# Fitting a nanobody to a small zinc finger protein

A binder for this site on the small CPxCG-related zinc finger protein from Acrocarpospora faces a mixed chemical problem. It must cover a phenylalanine-rich loop, satisfy the backbone groups it buries, and accommodate both acidic and basic neighbours.

Target sequence: MAYADWLAIYDRSYEDPPSTNIAECPDCGARELRLAFVQDTWNPERGVPRFWCGSCLTGIFFCGFTMPENATVVSAAEIPNFRIISPDD

Starting nanobody: QVQLVESGGGLVQAGGSLRLSCAASGFTFSEASVAWYRQAPGKEREWVAAIDAPLGRTRYADSVKGRFTISRDNAKNTVYLQMNSLKPEDTAVYYCNVNVYDDDYTLLSYWGQGTQVTVSA

Predicted structure:
């Protein structure tokens, strides 16, 4: 249930990045969601998504490859440690 | 153990079509991202197309956009690459690459043996 809620917001944020700014964190309700991509140094076409709440430091990440046209690309060091919601939760 | 079996390569005339398959086993396919790469003799391996999990988003290299289509059938644990309007410059060995996280969130990356595609003028 929690993973599905996070994934639905990620899907919307990917297609419509401004919608991320008004979405509420499924866990804490804060409007602090962040979407960024870590570009693979060996395969620069690959971007691994990170999607998390900046307030409660909870989020999802998974094996991605694609990035939206105007993706926010960051280094891994710029992404805070956050608690990962898994599909099994 | 993860197993990847690529098939569908062959010899085709320019303008023709081929469909490549990558059949996978030994992991939860719906959680894996899959990419196709190709390597021509004397050249570096290059990315061709990708399909993400879990939402199935796709992306293509500019050189194949509009001609190639990647798709997945989760029921068959298989990814396809439909290649239309083939050109001699598409001649290469095509490799399936599968990426999935294990239970400890370690990225596991697997490569197939490759399938040869040859496009004659």

All structures and binding changes here are a computational model's predictions, not observations. Numbering runs sequentially along each chain, without an antibody scheme.

Initially, the binder's CDR loops surround the target's F61–T66 loop, and CDR2 also reaches the target's helical residues from L7 to E15. Each trial mutates the best design so far, called the template, and is compared with it.

## Trial 1: L107R

L107R in CDR3 ranks far lower than the starting design, which remains the template. The leucine only grazes target R46 and C63, and the variant has no reliable binding arrangement. Repulsion between the new arginine and target R46 is a plausible cause.

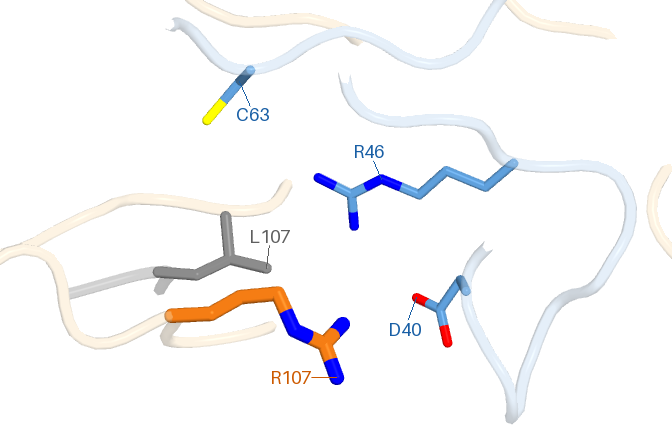
L107R overlaid on the template's pose near target D40, R46 and C63, with the old side chain gray, the new one orange and target residues blue. Dashes in these pictures mark polar contacts in a single prediction; the discussion ignores those that don't recur across predictions.

## Trial 2: D52Y and A53V

Together, D52Y and A53V in CDR2 are predicted to diminish binding sharply, and both are dropped. Binder D52 hydrogen-bonds to the backbone of target F65 and T66 and to the T66 side chain, while A53 brushes target F62 and C63. The variant cannot be placed confidently, perhaps because a bulky tyrosine cannot reproduce aspartate's compact network.

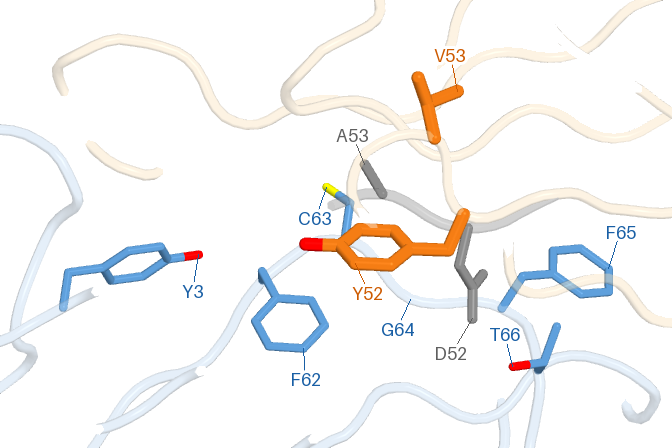
D52Y and A53V overlaid on the template's pose beside target F62 through T66.

## Trial 3: D52E and N99R

D52E in CDR2 with N99R in CDR3 scores below the template and is not kept. The new contacts are uncertain. Glutamate retains the charge but may overshoot the hydrogen bonds of binder D52, and arginine puts positive charge where binder N99 rests against target R46. Either could be responsible.

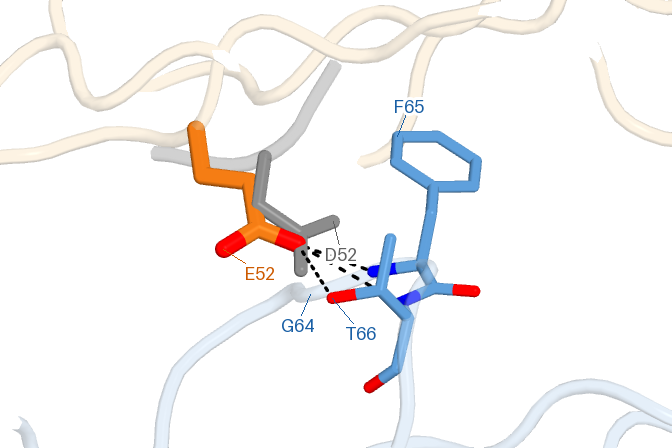
D52E beside target G64, F65 and T66.

## Trial 4: T58N and Y101S

T58N in CDR2 plus Y101S in CDR3 comes out behind in the prediction, so the template stands. Binder T58 hardly reaches target T66, whereas Y101 lies against target F61, F62 and C63. No dependable complex emerges, but serine is probably too small and polar to cover that patch.

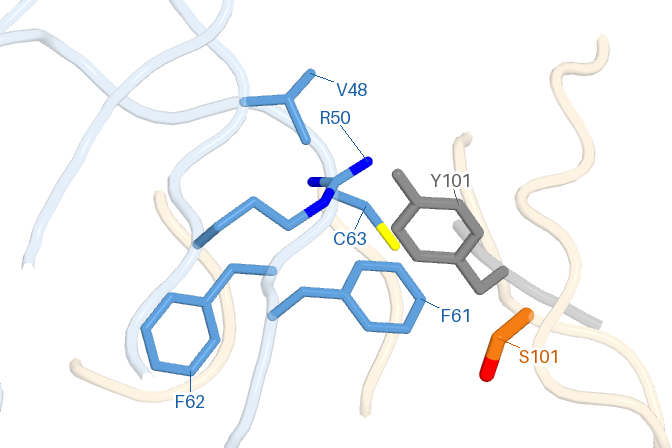
Y101S with target F61, F62 and C63.

## Trial 5: R59K

R59K in CDR2 ranks higher and becomes the template. The arginine hydrogen-bonds to the backbone of target E45 and leans on T66; lysine instead forms a salt bridge with E45. Binder S33 also gains contact with target G64. Since both side chains are positive, the advantage probably lies in how lysine positions its compact charged tip.

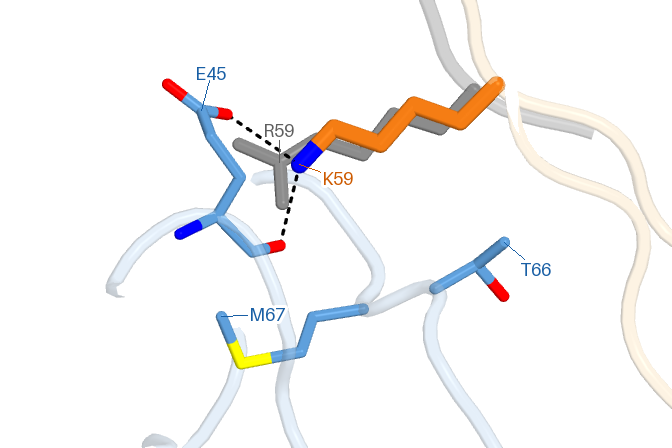
R59K near target E45, T66 and M67.

## Trial 6: S33A and P54V

With S33A in CDR1 and P54V in CDR2, predicted binding is reduced, and neither is retained. Alanine keeps serine's contact with target C63 and G64, and valine keeps proline's with target L7 and F62, so local packing explains little. Binder K59 loses its salt bridge to target E45, which suggests an indirect effect.

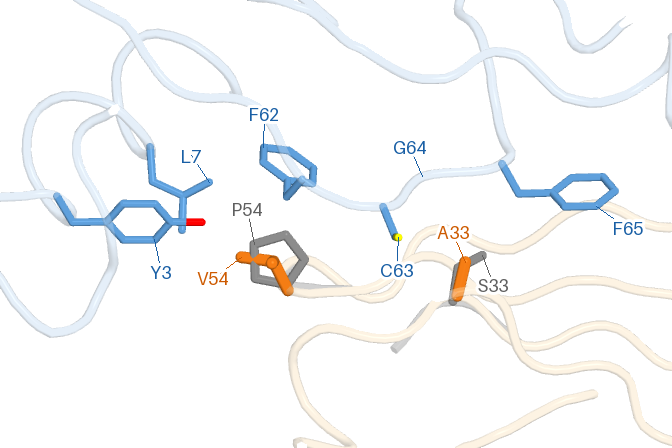
S33A and P54V with target L7, F62, C63 and G64.

## Trial 7: S33G and A35D

The CDR1 mutations S33G and A35D score far below the template and are discarded. Glycine only skims target C63 and G64, while aspartate trades alanine's contact with target F65 for a salt bridge to R46. Binder W47 and A50 also lose target F65, and binder D52 loses its bond to the target's T66 backbone. The new ion pair apparently cannot repay the disrupted packing.

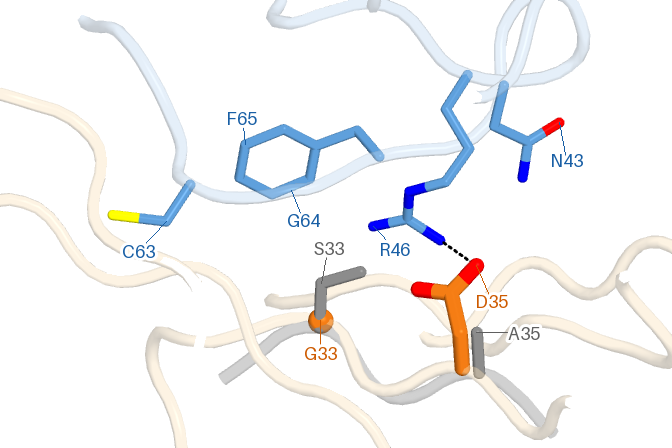
S33G and A35D with target R46, C63, G64 and F65.

## Trial 8: V34L and K59R

Pairing V34L in CDR1 with K59R in CDR2 ranks much lower, leaving the template unchanged. Binder V34 has no steady target contact, K59 pairs with target E45, and the variant's placement is unresolved. Arginine is tolerated in the starting design, so leucine may contribute by disturbing the nanobody's own packing.

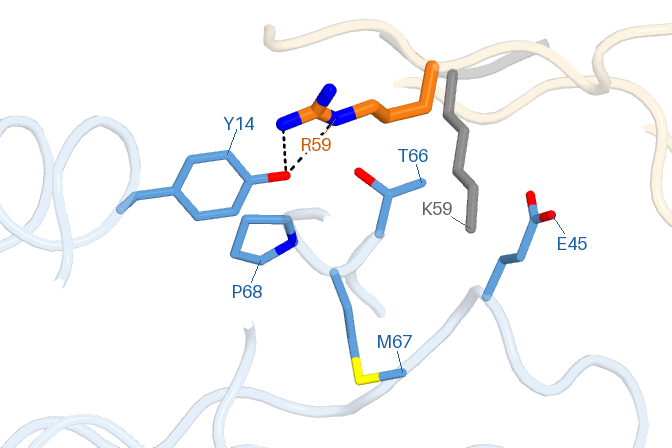
K59R among target Y14, E45, T66 and M67.

## Trial 9: Y101M and L107Q

Y101M and L107Q, both in CDR3, are predicted to boost binding and join the template. Flexible, nonpolar methionine covers target F61, F62 and C63, as tyrosine does. Where leucine simply rests on target R46, glutamine hydrogen-bonds to it and contacts C63. A polar partner plausibly suits that arginine, although the two mutations cannot be credited separately.

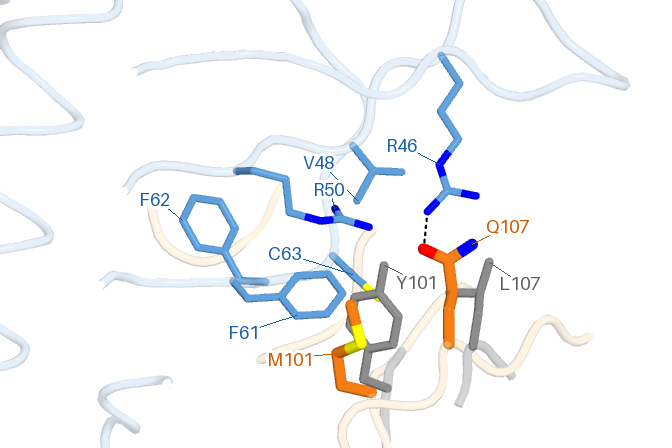
Y101M and L107Q with target R46, F61, F62 and C63.

## Trial 10: V100T and Q107D

Predicted binding is essentially unchanged by V100T and Q107D in CDR3, so the template stays. Threonine, like valine, just brushes target C63. Aspartate forms a salt bridge with target R46 but also sits near target D40, so attraction and repulsion may cancel. A new hydrogen bond from binder S33 to the target's C63 backbone brings no evident net gain.

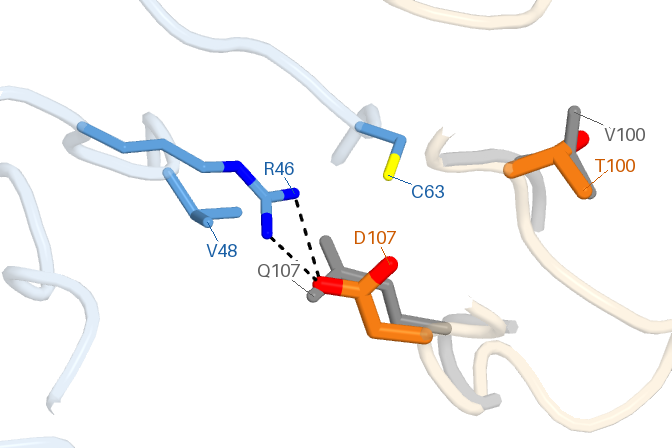
Q107D and V100T near target R46, V48 and C63.

## Trial 11: S33M and V100T

S33M in CDR1 with V100T in CDR3 comes out ahead in the prediction, and both are carried forward. Methionine keeps serine's contacts with target C63 and G64 and extends to R46 and F65, while threonine still scarcely meets C63. Target F65 gains contact with binder K59 and loses it with binder A35. Methionine's broader packing is the likelier explanation, though it is not tested alone.

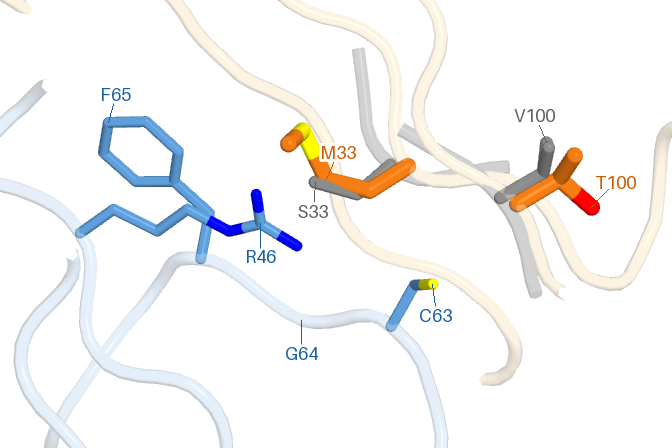
S33M and V100T with target R46, C63, G64 and F65.

## Trial 12: L55P and N99G

L55P in CDR2 and N99G in CDR3 together rank far lower and are set aside. Binder L55 covers target L7, Y10 and D11, and binder N99 hydrogen-bonds to target R46. The variant has no trustworthy docking. Proline restricts the backbone and glycine loosens it, so either might reshape its loop as well as lose contacts.

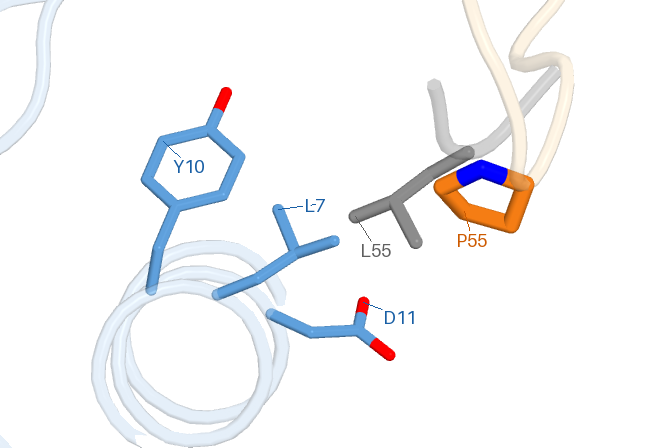
L55P overlaid on the template's pose beside target L7, Y10 and D11.

## Trial 13: M33E and R57L

With M33E in CDR1 and R57L in CDR2, predicted binding is greatly reduced, and the template holds. Binder R57 forms salt bridges with target D11 and E15, which leucine cannot make. Glutamate may also bury a charge where methionine meets target C63 through F65. Both explanations are tentative, since the bound geometry is unclear.

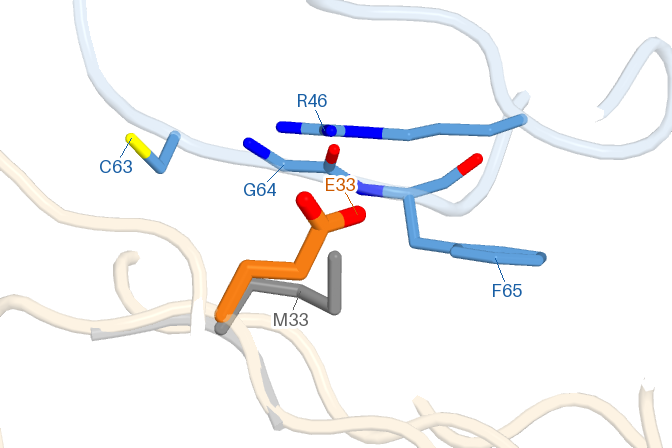
M33E overlaid on the template's pose near target R46, C63, G64 and F65.

## Trial 14: K59R and Q107L

Restoring starting residues through K59R in CDR2 and Q107L in CDR3 scores far below the template, which is retained. Binder K59 makes a salt bridge to target E45, and binder Q107 hydrogen-bonds to target R46. The variant finds no convincing fit. Losing these polar pairings may matter, though it does not fully explain why residues tolerated at the start now cost so much.

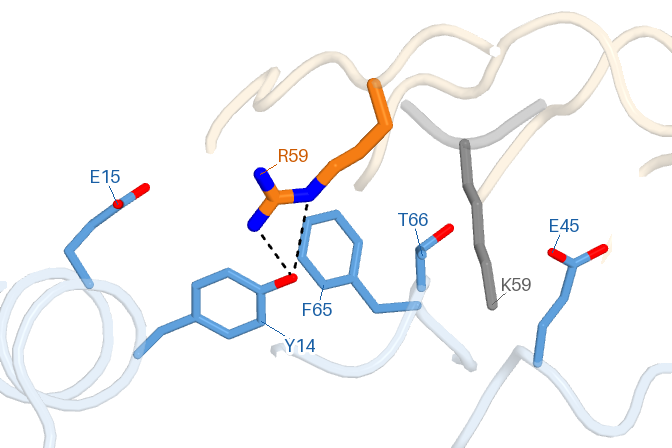
K59R with target Y14, E15, E45, F65 and T66.

## Trial 15: A50I and Y105S

A50I in CDR2 plus Y105S in CDR3 comes out far behind in the prediction and is dropped. Binder A50 sits against target F65, and binder Y105 spans target F61, I84 and S86. The new contacts cannot be established, but isoleucine may crowd the first site while serine leaves the second uncovered.

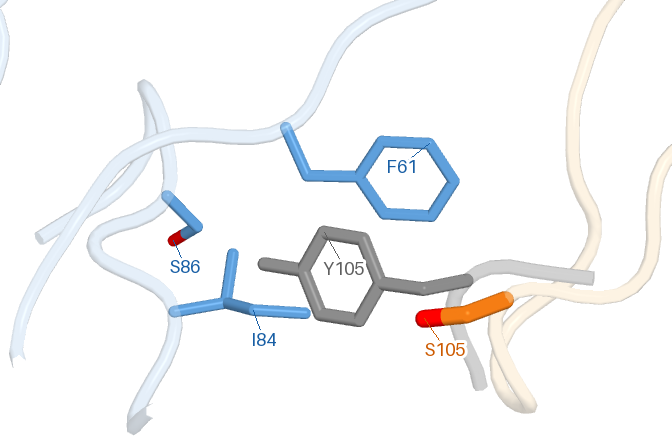
Y105S overlaid on the template's pose beside target F61, I84 and S86.

## Trial 16: A50M

On its own, A50M in CDR2 is predicted to diminish binding greatly, so alanine stays. Alanine meets target F65 with just a methyl group, and the methionine variant settles into no clear orientation. Because both residues are nonpolar, lack of room is the likely problem.

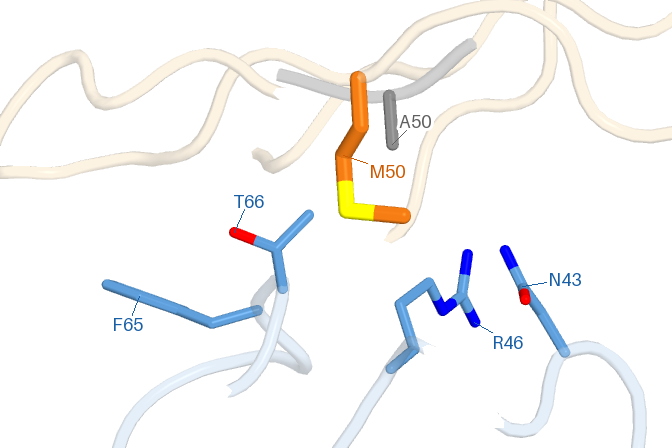
A50M among target N43, R46, F65 and T66.

## Trial 17: A50Q and D52Y

The CDR2 pair A50Q and D52Y ranks much lower and is not adopted. Both enlarge residues that touch target F65, and tyrosine removes the carboxylate that bonds to the target backbone. The resulting interface is uncertain, but the outcome fits the earlier signs of limited space at both positions.

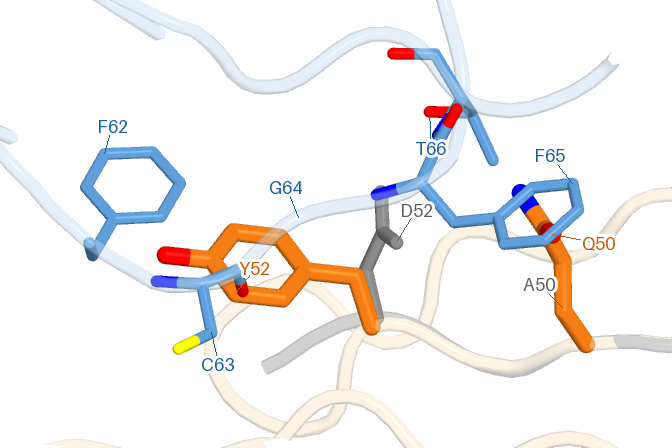
D52Y and A50Q overlaid on the template's pose beside target F62 through T66.

## Trial 18: T100N

T100N in CDR3 scores far below the template, so threonine remains. It only grazes target C63, and the variant cannot be positioned reliably, so the contacts do not explain the loss. One possibility is that the β-branching shared by valine and threonine supports the loop's shape.

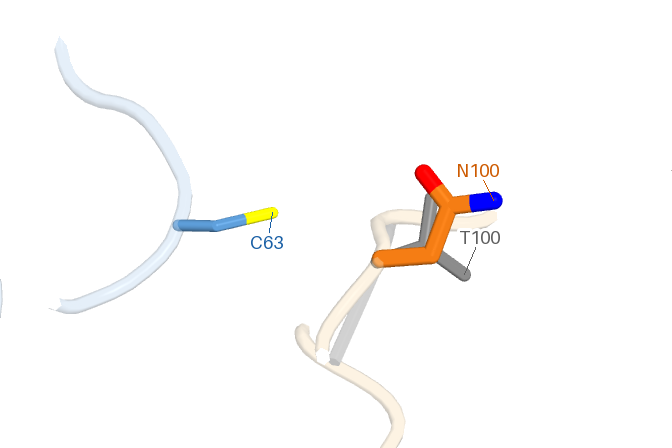
T100N near target C63.

## Trial 19: A50E and Y105F

Predicted binding is strongly reduced by A50E in CDR2 with Y105F in CDR3, and neither is kept. Glutamate still touches target F65 and adds a salt bridge to R46 and hydrogen bonds to T66. Phenylalanine keeps target F61 and I84 but loses S86. Despite other new contacts, binder W47 loses target E45 and F65, and binder M33 loses target C63. As in trial 7, added polar bonds seem not to compensate for displaced packing.

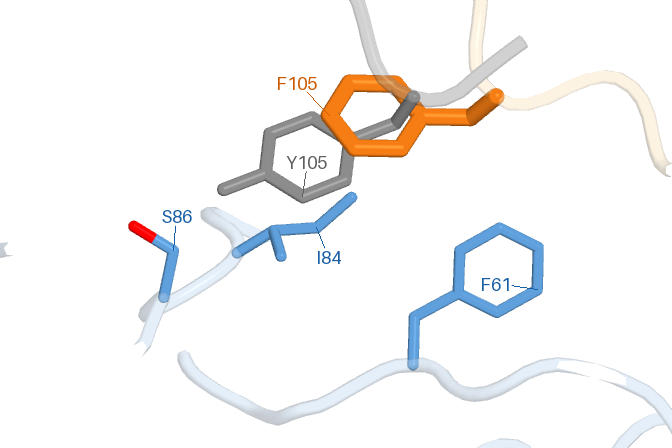
Y105F beside target F61, I84 and S86.

## The final design

The best design is the template from trial 11, carrying S33M, R59K, V100T, Y101M and L107Q. It ranks far higher than the starting nanobody, and its interface is predicted with confidence.

Final sequence: QVQLVESGGGLVQAGGSLRLSCAASGFTFSEAMVAWYRQAPGKEREWVAAIDAPLGRTKYADSVKGRFTISRDNAKNTVYLQMNSLKPEDTAVYYCNVNTMDDDYTQLSYWGQGTQVTVSA

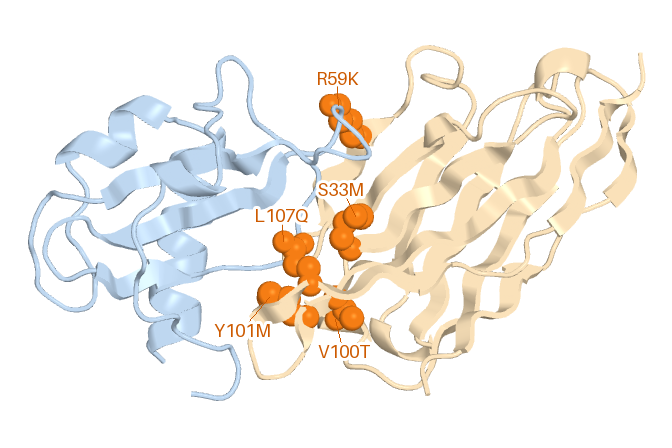
The final complex, with the target pale blue, the binder pale orange and side chains that differ from the start as orange spheres.

## What this target wants from a binder

The predictions favor close packing around the target's F61–T66 loop. On the binder, that means a small alanine at 50 beside framework W47, an aspartate at 52 to accept backbone hydrogen bonds, flexible nonpolar methionines at 33 and 101, and tyrosine at 105. Binder P54 and L55 extend the nonpolar cover to target L7.

Around this core, they favor matched polar partners: binder R57 for target D11 and E15, binder K59 for target E45, and the neutral amides of binder N99 and Q107 for target R46. Many of these preferences rest on paired mutations or modelled contacts, so they remain inferences.

The clearest things to avoid are bulk at binder position 50, arginine at 107, and asparagine in place of a β-branched residue at 100. The predictions also disfavor designs that enlarge residue 52, shrink 101 or 105 to serine, or gain a salt bridge to target R46 at the expense of packing around target F65.